The target is an AMP-binding enzyme from Nocardia, possibly a single domain of it.

Target sequence: MAWTKSGELEYLGRTDFQVKLRGLRIELGEIEAALSAQPGVAQSVVVVRSDLHAGDQLVGYVVAGSDASVDVAAVRAGLSAVLPGYMVPAAIVV

Starting nanobody, numbered sequentially along the chain: QVQLVESGGGSVQAGGSLRLSCAASGSTLSTYTFGWFRQAPGKEREGVAALFAGDGRTYYANSVKGRFTVSLDNAKNTVYLQMNSLKPEDTALYYCAAFRGYAGTVGFPSIYEYWGQGTQVTVSA

The two are predicted to dock like this:
């Protein structure tokens, strides 16, 4: 449903899925894929948001699947196991 | 739904201590992050401390590290903020807040869904 040729082209060819955070290039899609692979997560999006004290930070938003629950502690642990520390979001919102 | 009620505010002289309480009502708290925020007159609301109830990890603003301790009593569903070595610049209205999720920092008031009404802390020079 939602897939179009323009959508596919935008997803694959755009560099705005990459962000520069403290001098590092970060692929947001890689983080989103890791979040979506976690049990109970149907959808995810990762954005950069300004922290009042720490500057720009990664925030992940996850949507639980129908009748599923999301164990946030398990999600955080799962991300830490597969992503380098600088790619782990500072916050995960369900 | 989560409801949050703060208590324990008051007036104290510099160097003193206060303990704030945040009574949380609702179902399972283990998926929630609790945050303490404060707002002084004429200033923006700032994060002070956060606790993820799932594993008990805590985070603090640099301005309060070593002086403030956030903790959770699971039996009472109450989050505490122990404030030691208080300074006049700690004077503010203190809020307890919560959201479903994890935060490893204190600076994101906009992700918090539930807020208490606040308790005033005043520290005299």
């Amino acid at each position: 449903m939602a897939w179009t040729k323009s959508g596919e082209l935008e997803y694959l060819g755009r560099t705005d899925f990459q962000v520069k955070l403290r001098g590092l290039r970060i692929e947001l899609g890689e983080i989103e894929a890791a979040l979506s692979a976690q049990p109970g997560v149907a959808q995810s999006v990762v954005v950069v948001r300004s922290d009042l004290h720490a500057g720009d930070q990664l925030v992940g938003y996850v949507v639980a699947g129908s009748d599923a629950s999301v164990d946030v502690a398990a999600v955080r642990a799962g991300l830490s196991a597969v992503l380098p520390g600088y790619m782990v979001p500072a916050a995960i919102v369900v | 739904q989560v409801q949050l009620v703060e208590s324990g505010g008051g007036s104290v002289q510099a160097g003193g201590s206060l303990r704030l309480s945040c009574a949380a009502s609702g179902s399972t708290l283990s998926t929630y992050t609790f945050g303490w925020f404060r707002q002084a007159p004429g200033k923006e609301r700032e994060g002070v401390a956060a606790l993820f109830a799932g594993d008990g990890r805590t985070y603090y603003a640099n301005s309060v590290k070593g002086r403030f301790t956030v903790s959770l009593d699971n039996a009472k569903n109450t989050v505490y903020l122990q404030m030691n070595s208080l300074k006049p610049e700690d004077t503010a209205l203190y809020y307890c807040a919560a959201f479903r999720g994890y935060a490893g920092t204190v600076g994101f008031p906009s992700i918090y869904e539930y807020w208490g009404q606040g308790t005033q802390v005043t520290v005299s020079a």

All structures and binding changes here come from computational prediction, and none was measured in the lab.

The first mutant changes the binder's phenylalanine 108 to glutamate in CDR3, where the ring packs against the target's Asp51, Gln57 and Val59. Computationally, it binds far less favorably than the running best, which is still the starting design. No reliable pose emerges, probably because a carboxylate gives up nonpolar packing and brings a like charge toward Asp51.

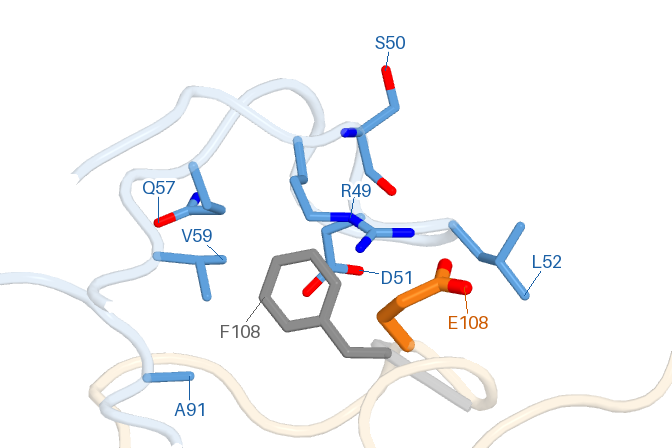
Phenylalanine 108 to glutamate, overlaid on the earlier pose near target Asp51, Gln57 and Val59, with the old side chain gray, the new one orange and target residues blue. Only one of the repeated predictions is pictured each time, with dashes for its possible hydrogen bonds; the text goes by what most predictions agree on, which may be fewer bonds.

Also in CDR3, glycine 107 to lysine replaces a residue whose backbone hydrogen bonds to the target's Asp51. Predicted binding worsens sharply, and the binder's placement becomes uncertain. A positive charge might seem to suit the aspartate, but the loop may need glycine's small size or backbone freedom.

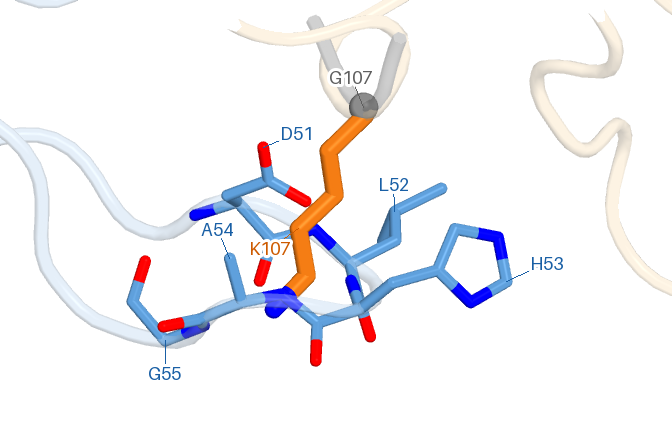
Glycine 107 to lysine, overlaid on the earlier pose near target Asp51, Leu52 and His53.

The binder's Gly101, in the same loop, only grazes the target's Val72, Ile92 and Val94. Changing glycine 101 to arginine strongly disfavors modelled binding. No dependable complex is predicted, perhaps because a long, charged side chain fits poorly among these nonpolar residues.

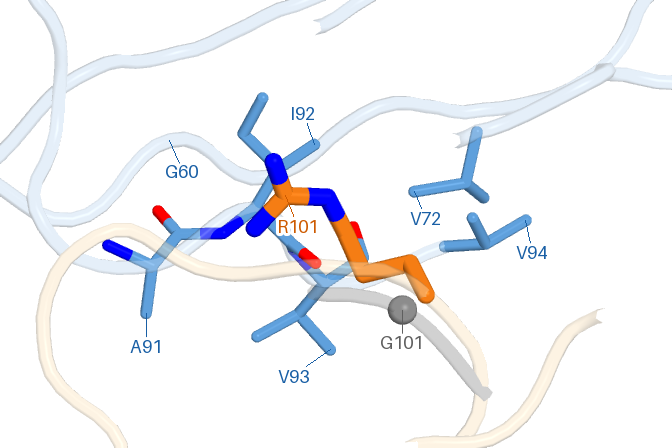
Glycine 101 to arginine, overlaid on the earlier pose near target Val72, Ile92 and Val94.

Tyrosine 102 to leucine alters a CDR3 residue that lies against the target's Arg76 and makes a backbone-to-backbone hydrogen bond with Ile92. This substitution greatly weakens predicted affinity and leaves the pose unresolved. Leucine could in principle keep the backbone bond, so its shorter, branched side chain is the likelier problem.

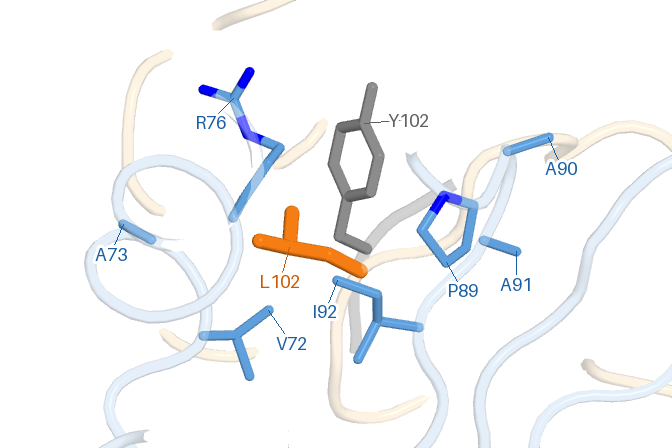
Tyrosine 102 to leucine, overlaid on the earlier pose near target Val72, Arg76 and Ile92.

The binder is next changed by glycine 107 to arginine, at the backbone contact with target Asp51. What follows for computed binding is severe impairment, with no trustworthy pose. Arginine fares as lysine does, suggesting that an opposite charge cannot make up for losing glycine.

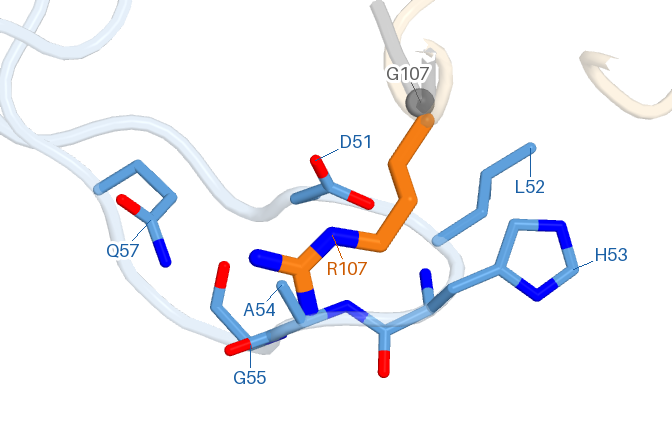
Glycine 107 to arginine, overlaid on the earlier pose near target Asp51, His53 and Gln57.

Phenylalanine 99 to tyrosine adds a hydroxyl to a CDR3 ring that rests on the target's Val93. In the prediction, this mutant compares very unfavorably with the running best. The pose is too uncertain to show why, though the site may not tolerate a polar group at the ring's tip.

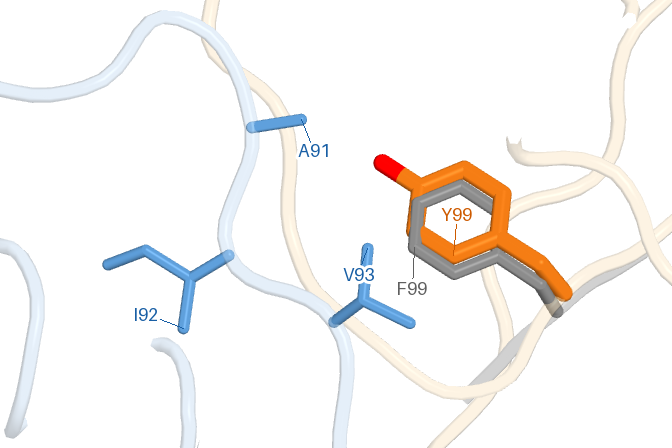
Phenylalanine 99 to tyrosine, with target Ala91, Ile92 and Val93.

In CDR2, phenylalanine 52 to methionine replaces a ring that covers Val72 and Ala73 on a target helix. Modelled binding worsens. The binder adopts a different pose, with its Met52 against the target's Phe17, so the rigid ring may help hold the original orientation.

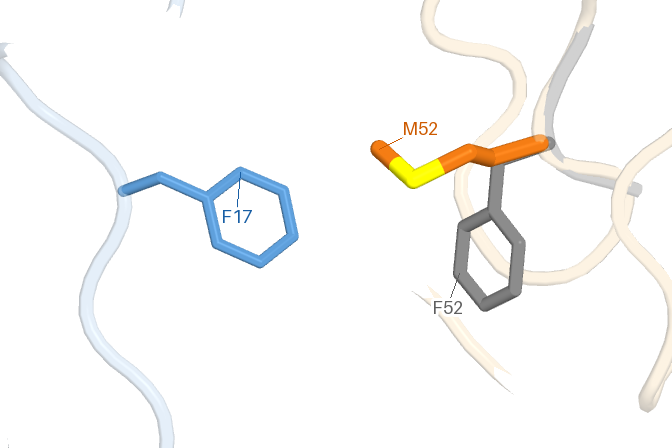
Phenylalanine 52 to methionine beside target Phe17, with the old binder overlaid on the new pose.

Back in CDR3, the binder's Thr105 sits at the edge of contact with the target's Asp51 and Ala90. Changing threonine 105 to valine heavily disfavors predicted binding, and no convincing pose is found. Valine keeps roughly the same shape but lacks the hydroxyl, which points to a role for that group near the aspartate.

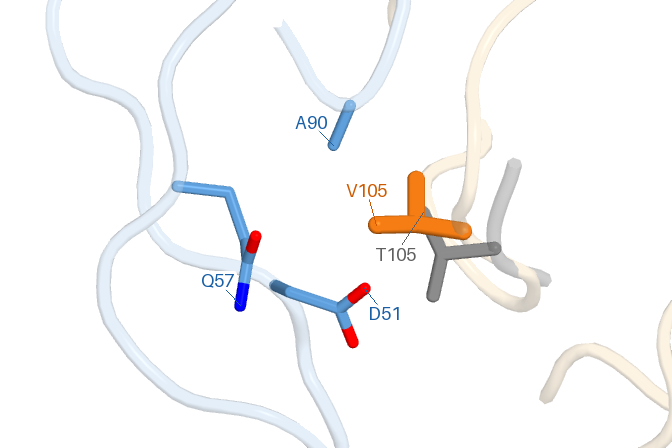
Threonine 105 to valine, overlaid on the earlier pose near target Asp51, Gln57 and Ala90.

Threonine 105 to serine keeps the hydroxyl and removes the methyl at that same light contact. It weakens computed affinity, though less than valine does. The pose shifts and Ser105 has no consistent partner, while binder Phe52 leaves target Ala73 and binder Ser110 loses its hydrogen bond to target Arg49. Threonine's branch may be what keeps the hydroxyl and the loop positioned.

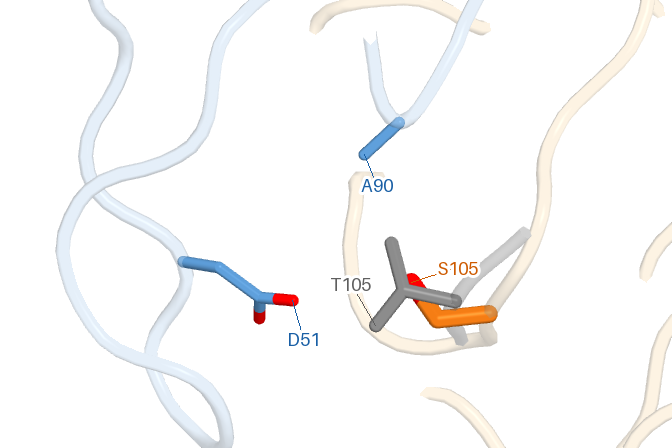
Threonine 105 to serine, with target Asp51 and Ala90.

The neighboring substitution, glycine 104 to threonine, adds a side chain where the binder's backbone hydrogen bonds to that of target Ala90. The predicted result is enhanced binding, and this mutant becomes the running best. Thr104 keeps that bond and adds another to the Ala90 backbone, while binder Tyr102 gains packing on target Val72. The extra bond probably secures the loop more firmly.

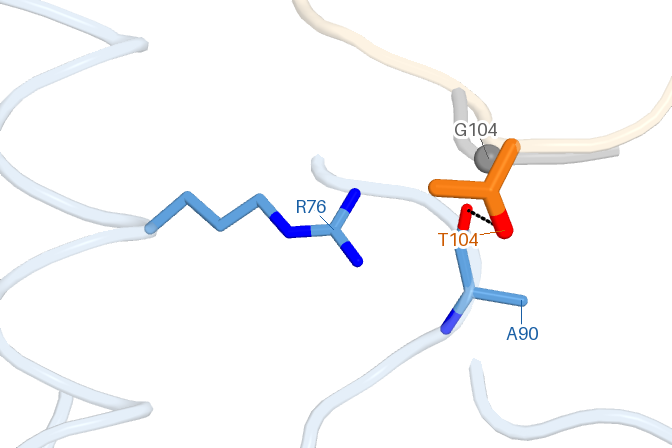
Glycine 104 to threonine, with target Arg76 and Ala90.

With Thr104 carried forward, glycine 101 to serine puts a small side chain at the glancing contact with target Val72, Ile92 and Val94. Computationally, the mutant binds much less favorably than the running best and has no reliable pose. Since serine and arginine both do badly, the position may lack room for a side chain or need a backbone shape that favors glycine.

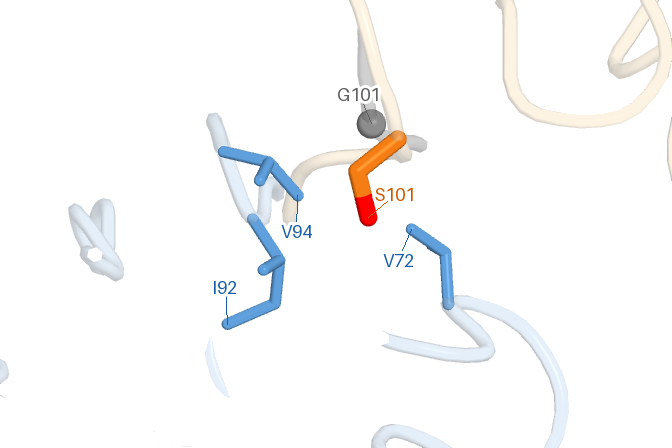
Glycine 101 to serine, overlaid on the earlier pose near target Val72, Ile92 and Val94.

In the running best, the binder's Thr105 now hydrogen bonds to the target's Asp51. With threonine 105 to arginine, predicted binding worsens. Arg105 does form a salt bridge, but with target Glu32 in a different pose, where it also packs on Val45. Those contacts apparently do not repay the loss of the original arrangement.

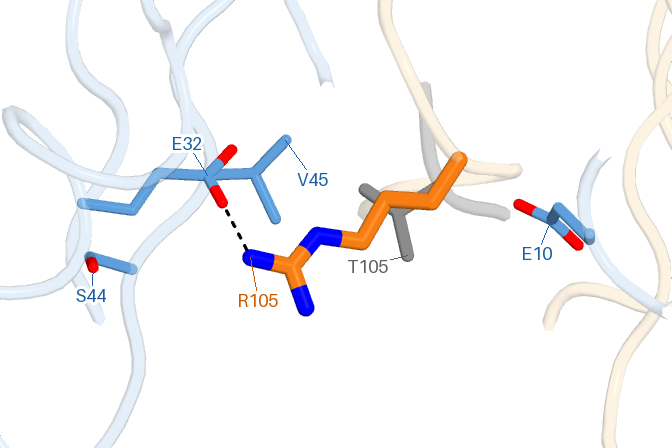
Threonine 105 to arginine near target Glu32 and Val45, with the old binder overlaid on the new pose.

Phenylalanine 99 to serine removes the ring that lies on the target's Val93. This substitution strongly disfavors computed binding. Ser99 hardly reaches the valine, so lost hydrophobic packing is the likely cause.

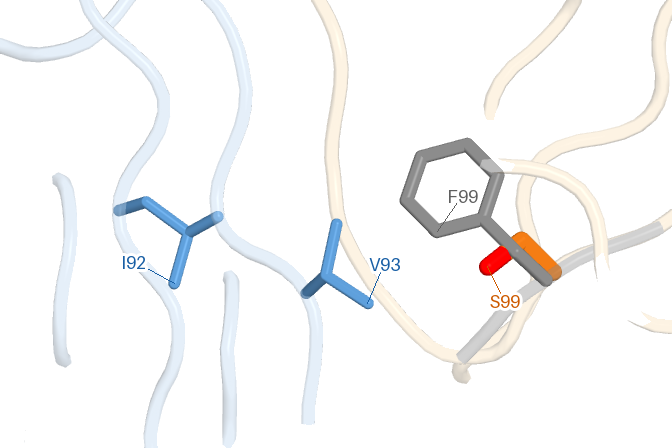
Phenylalanine 99 to serine, with target Ile92 and Val93.

Threonine 105 to histidine puts a polar ring in place of the residue bonded to target Asp51. Predicted affinity weakens greatly. The binder docks differently, with His105 hydrogen bonding to the target's Glu32 and Ser44 backbone and packing on Val45. As with arginine, a larger side chain seems not to fit the original site.

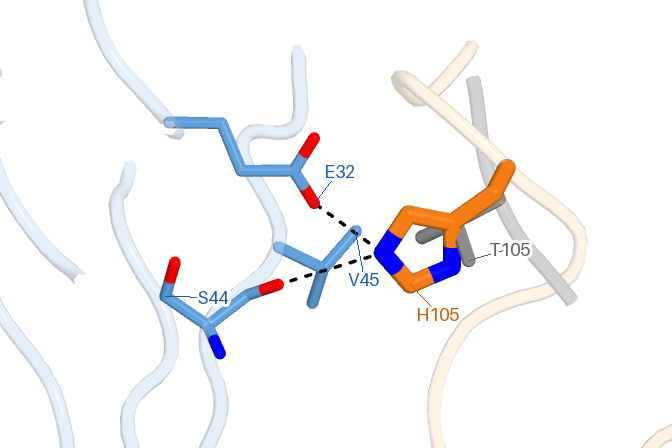
Threonine 105 to histidine near target Glu32, Ser44 and Val45, with the old binder overlaid on the new pose.

The binder is changed by phenylalanine 108 to arginine, where the ring now contacts the target's Arg49, Ser50, Asp51, Gln57, Val59 and Ala91. Modelled binding is badly impaired, and no credible pose remains. With both charges doing poorly, this site appears to want a nonpolar side chain despite its polar residues.

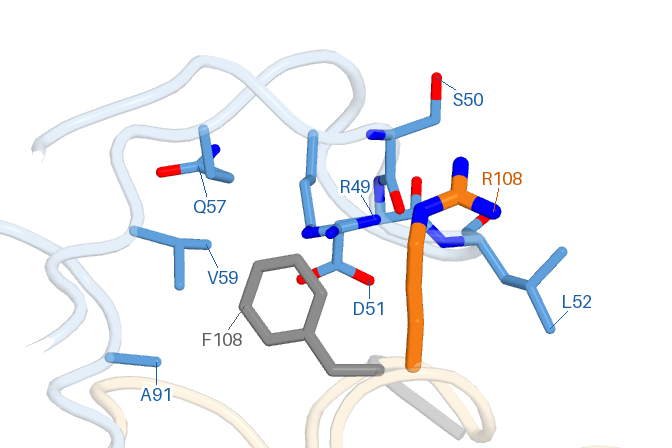
Phenylalanine 108 to arginine, overlaid on the earlier pose near target Arg49, Asp51, Gln57 and Val59.

Phenylalanine 99 to glutamine offers a flexible, polar side chain in place of the ring on target Val93. The mutant is computed to bind far less favorably than the running best. Gln99 only brushes the target's Ile92 and Val93. Binder Thr104 gains contact with target Arg76, but the binder's Phe52, Thr105 and Phe108 lose their respective contacts with target Ala73, Asp51 and Arg49. All three replacements at position 99 are more polar than phenylalanine, which suggests a need for a fully nonpolar group.

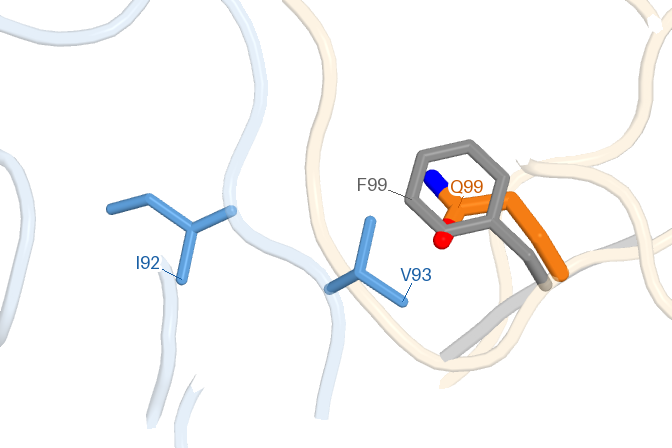
Phenylalanine 99 to glutamine, with target Ile92 and Val93.

Phenylalanine 108 to leucine puts a smaller, aliphatic side chain into the patch around target Arg49, Asp51, Gln57 and Val59. Predicted binding improves, making this the running best. Leu108 packs on just Arg49, Asp51 and Gln57. Elsewhere, the binder's framework Glu44 gains contact with target Leu52 and its Thr104 with target Arg76, while its Phe52 leaves target Ala73. Leucine's own contacts do not explain the gain, but a smaller nonpolar group may let the binder settle more closely.

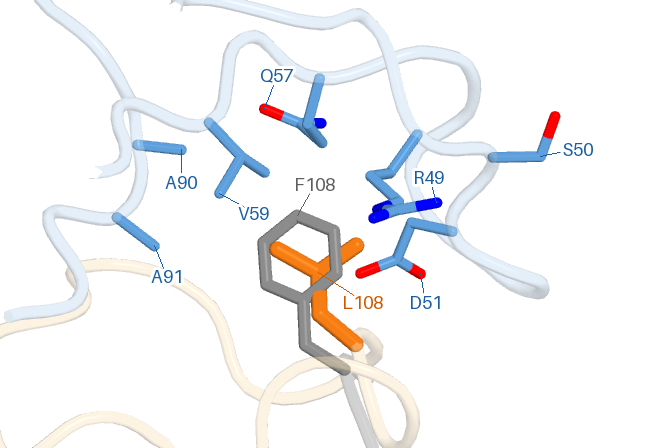
Phenylalanine 108 to leucine, with target Arg49, Asp51, Gln57 and Val59.

With Thr104 and Leu108 both in place, glycine 107 to arginine is tried again at the backbone bond to target Asp51. It sharply disfavors predicted binding and yields no dependable pose. The apparent need for glycine persists even with a smaller neighbor.

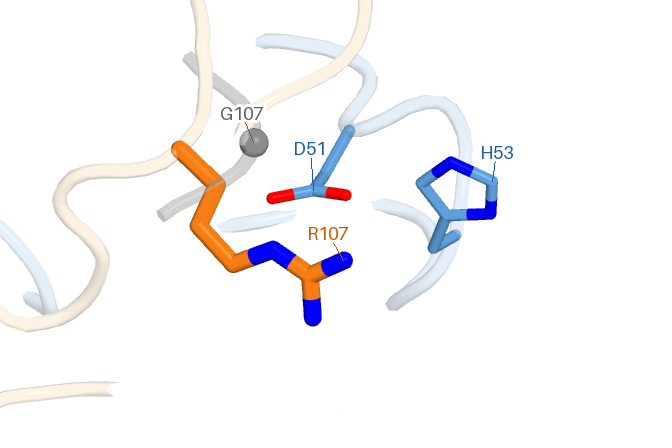
Glycine 107 to arginine, overlaid on the earlier pose near target Asp51 and His53.

Tyrosine 102 to methionine replaces a ring that now packs on the target's Val72 and Arg76, at a residue whose backbone still pairs with Ile92. It improves computed affinity and becomes the running best. Met102 keeps those contacts and adds target Ala73. An unbranched, flexible chain may follow the helix surface better than tyrosine or leucine, although leucine was tested only in the starting design.

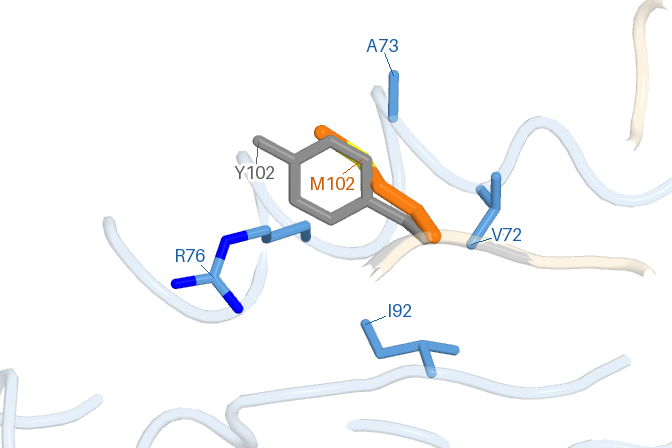
Tyrosine 102 to methionine, with target Val72, Ala73, Arg76 and Ile92.

The best design overall combines glycine 104 to threonine, phenylalanine 108 to leucine and tyrosine 102 to methionine. It is predicted to bind far better than the starting nanobody, with a confidently modelled interface.

Final sequence: QVQLVESGGGSVQAGGSLRLSCAASGSTLSTYTFGWFRQAPGKEREGVAALFAGDGRTYYANSVKGRFTVSLDNAKNTVYLQMNSLKPEDTALYYCAAFRGMATTVGLPSIYEYWGQGTQVTVSA

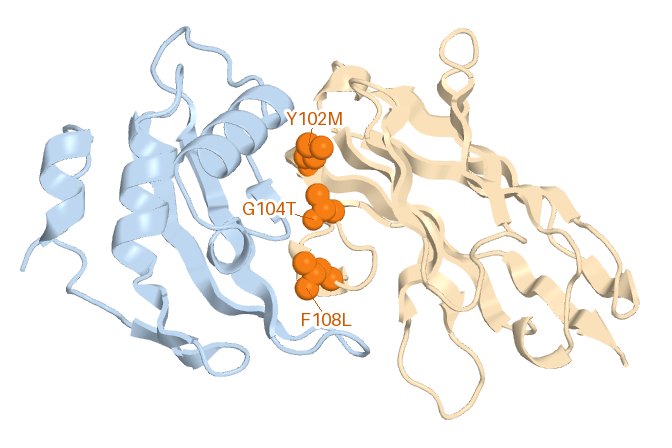
The whole final complex, with the target pale blue, the binder pale orange and the side chains that differ from the start as orange spheres.

The predictions favor a binder whose CDR3 runs along the target from Ala90 to Val94, with the backbones of binder Arg100, Met102 and Thr104 hydrogen bonding to target Val94, Ile92 and Ala90, respectively. Threonine suits position 104, where it adds a bond, and position 105, where its small, branched, polar side chain meets target Asp51.

Nonpolar side chains are favored around these bonds: phenylalanine at 99 on target Val93, phenylalanine at 52 on Val72, methionine at 102 along Val72, Ala73 and Arg76, and leucine at 108 against Arg49, Asp51 and Gln57. The binder's Ala103 and Ile111 add packing, and its framework Glu44 and Glu46 reach target Leu52 and His53, but none of these four was varied.

The predictions argue against replacing the binder's Gly101 or Gly107, adding polarity at 99, placing a charge at 108, or enlarging Thr105 or removing its hydroxyl or methyl. The target's Asp51 looks like an invitation for a positive charge, yet every lysine or arginine tried near it lowers predicted binding.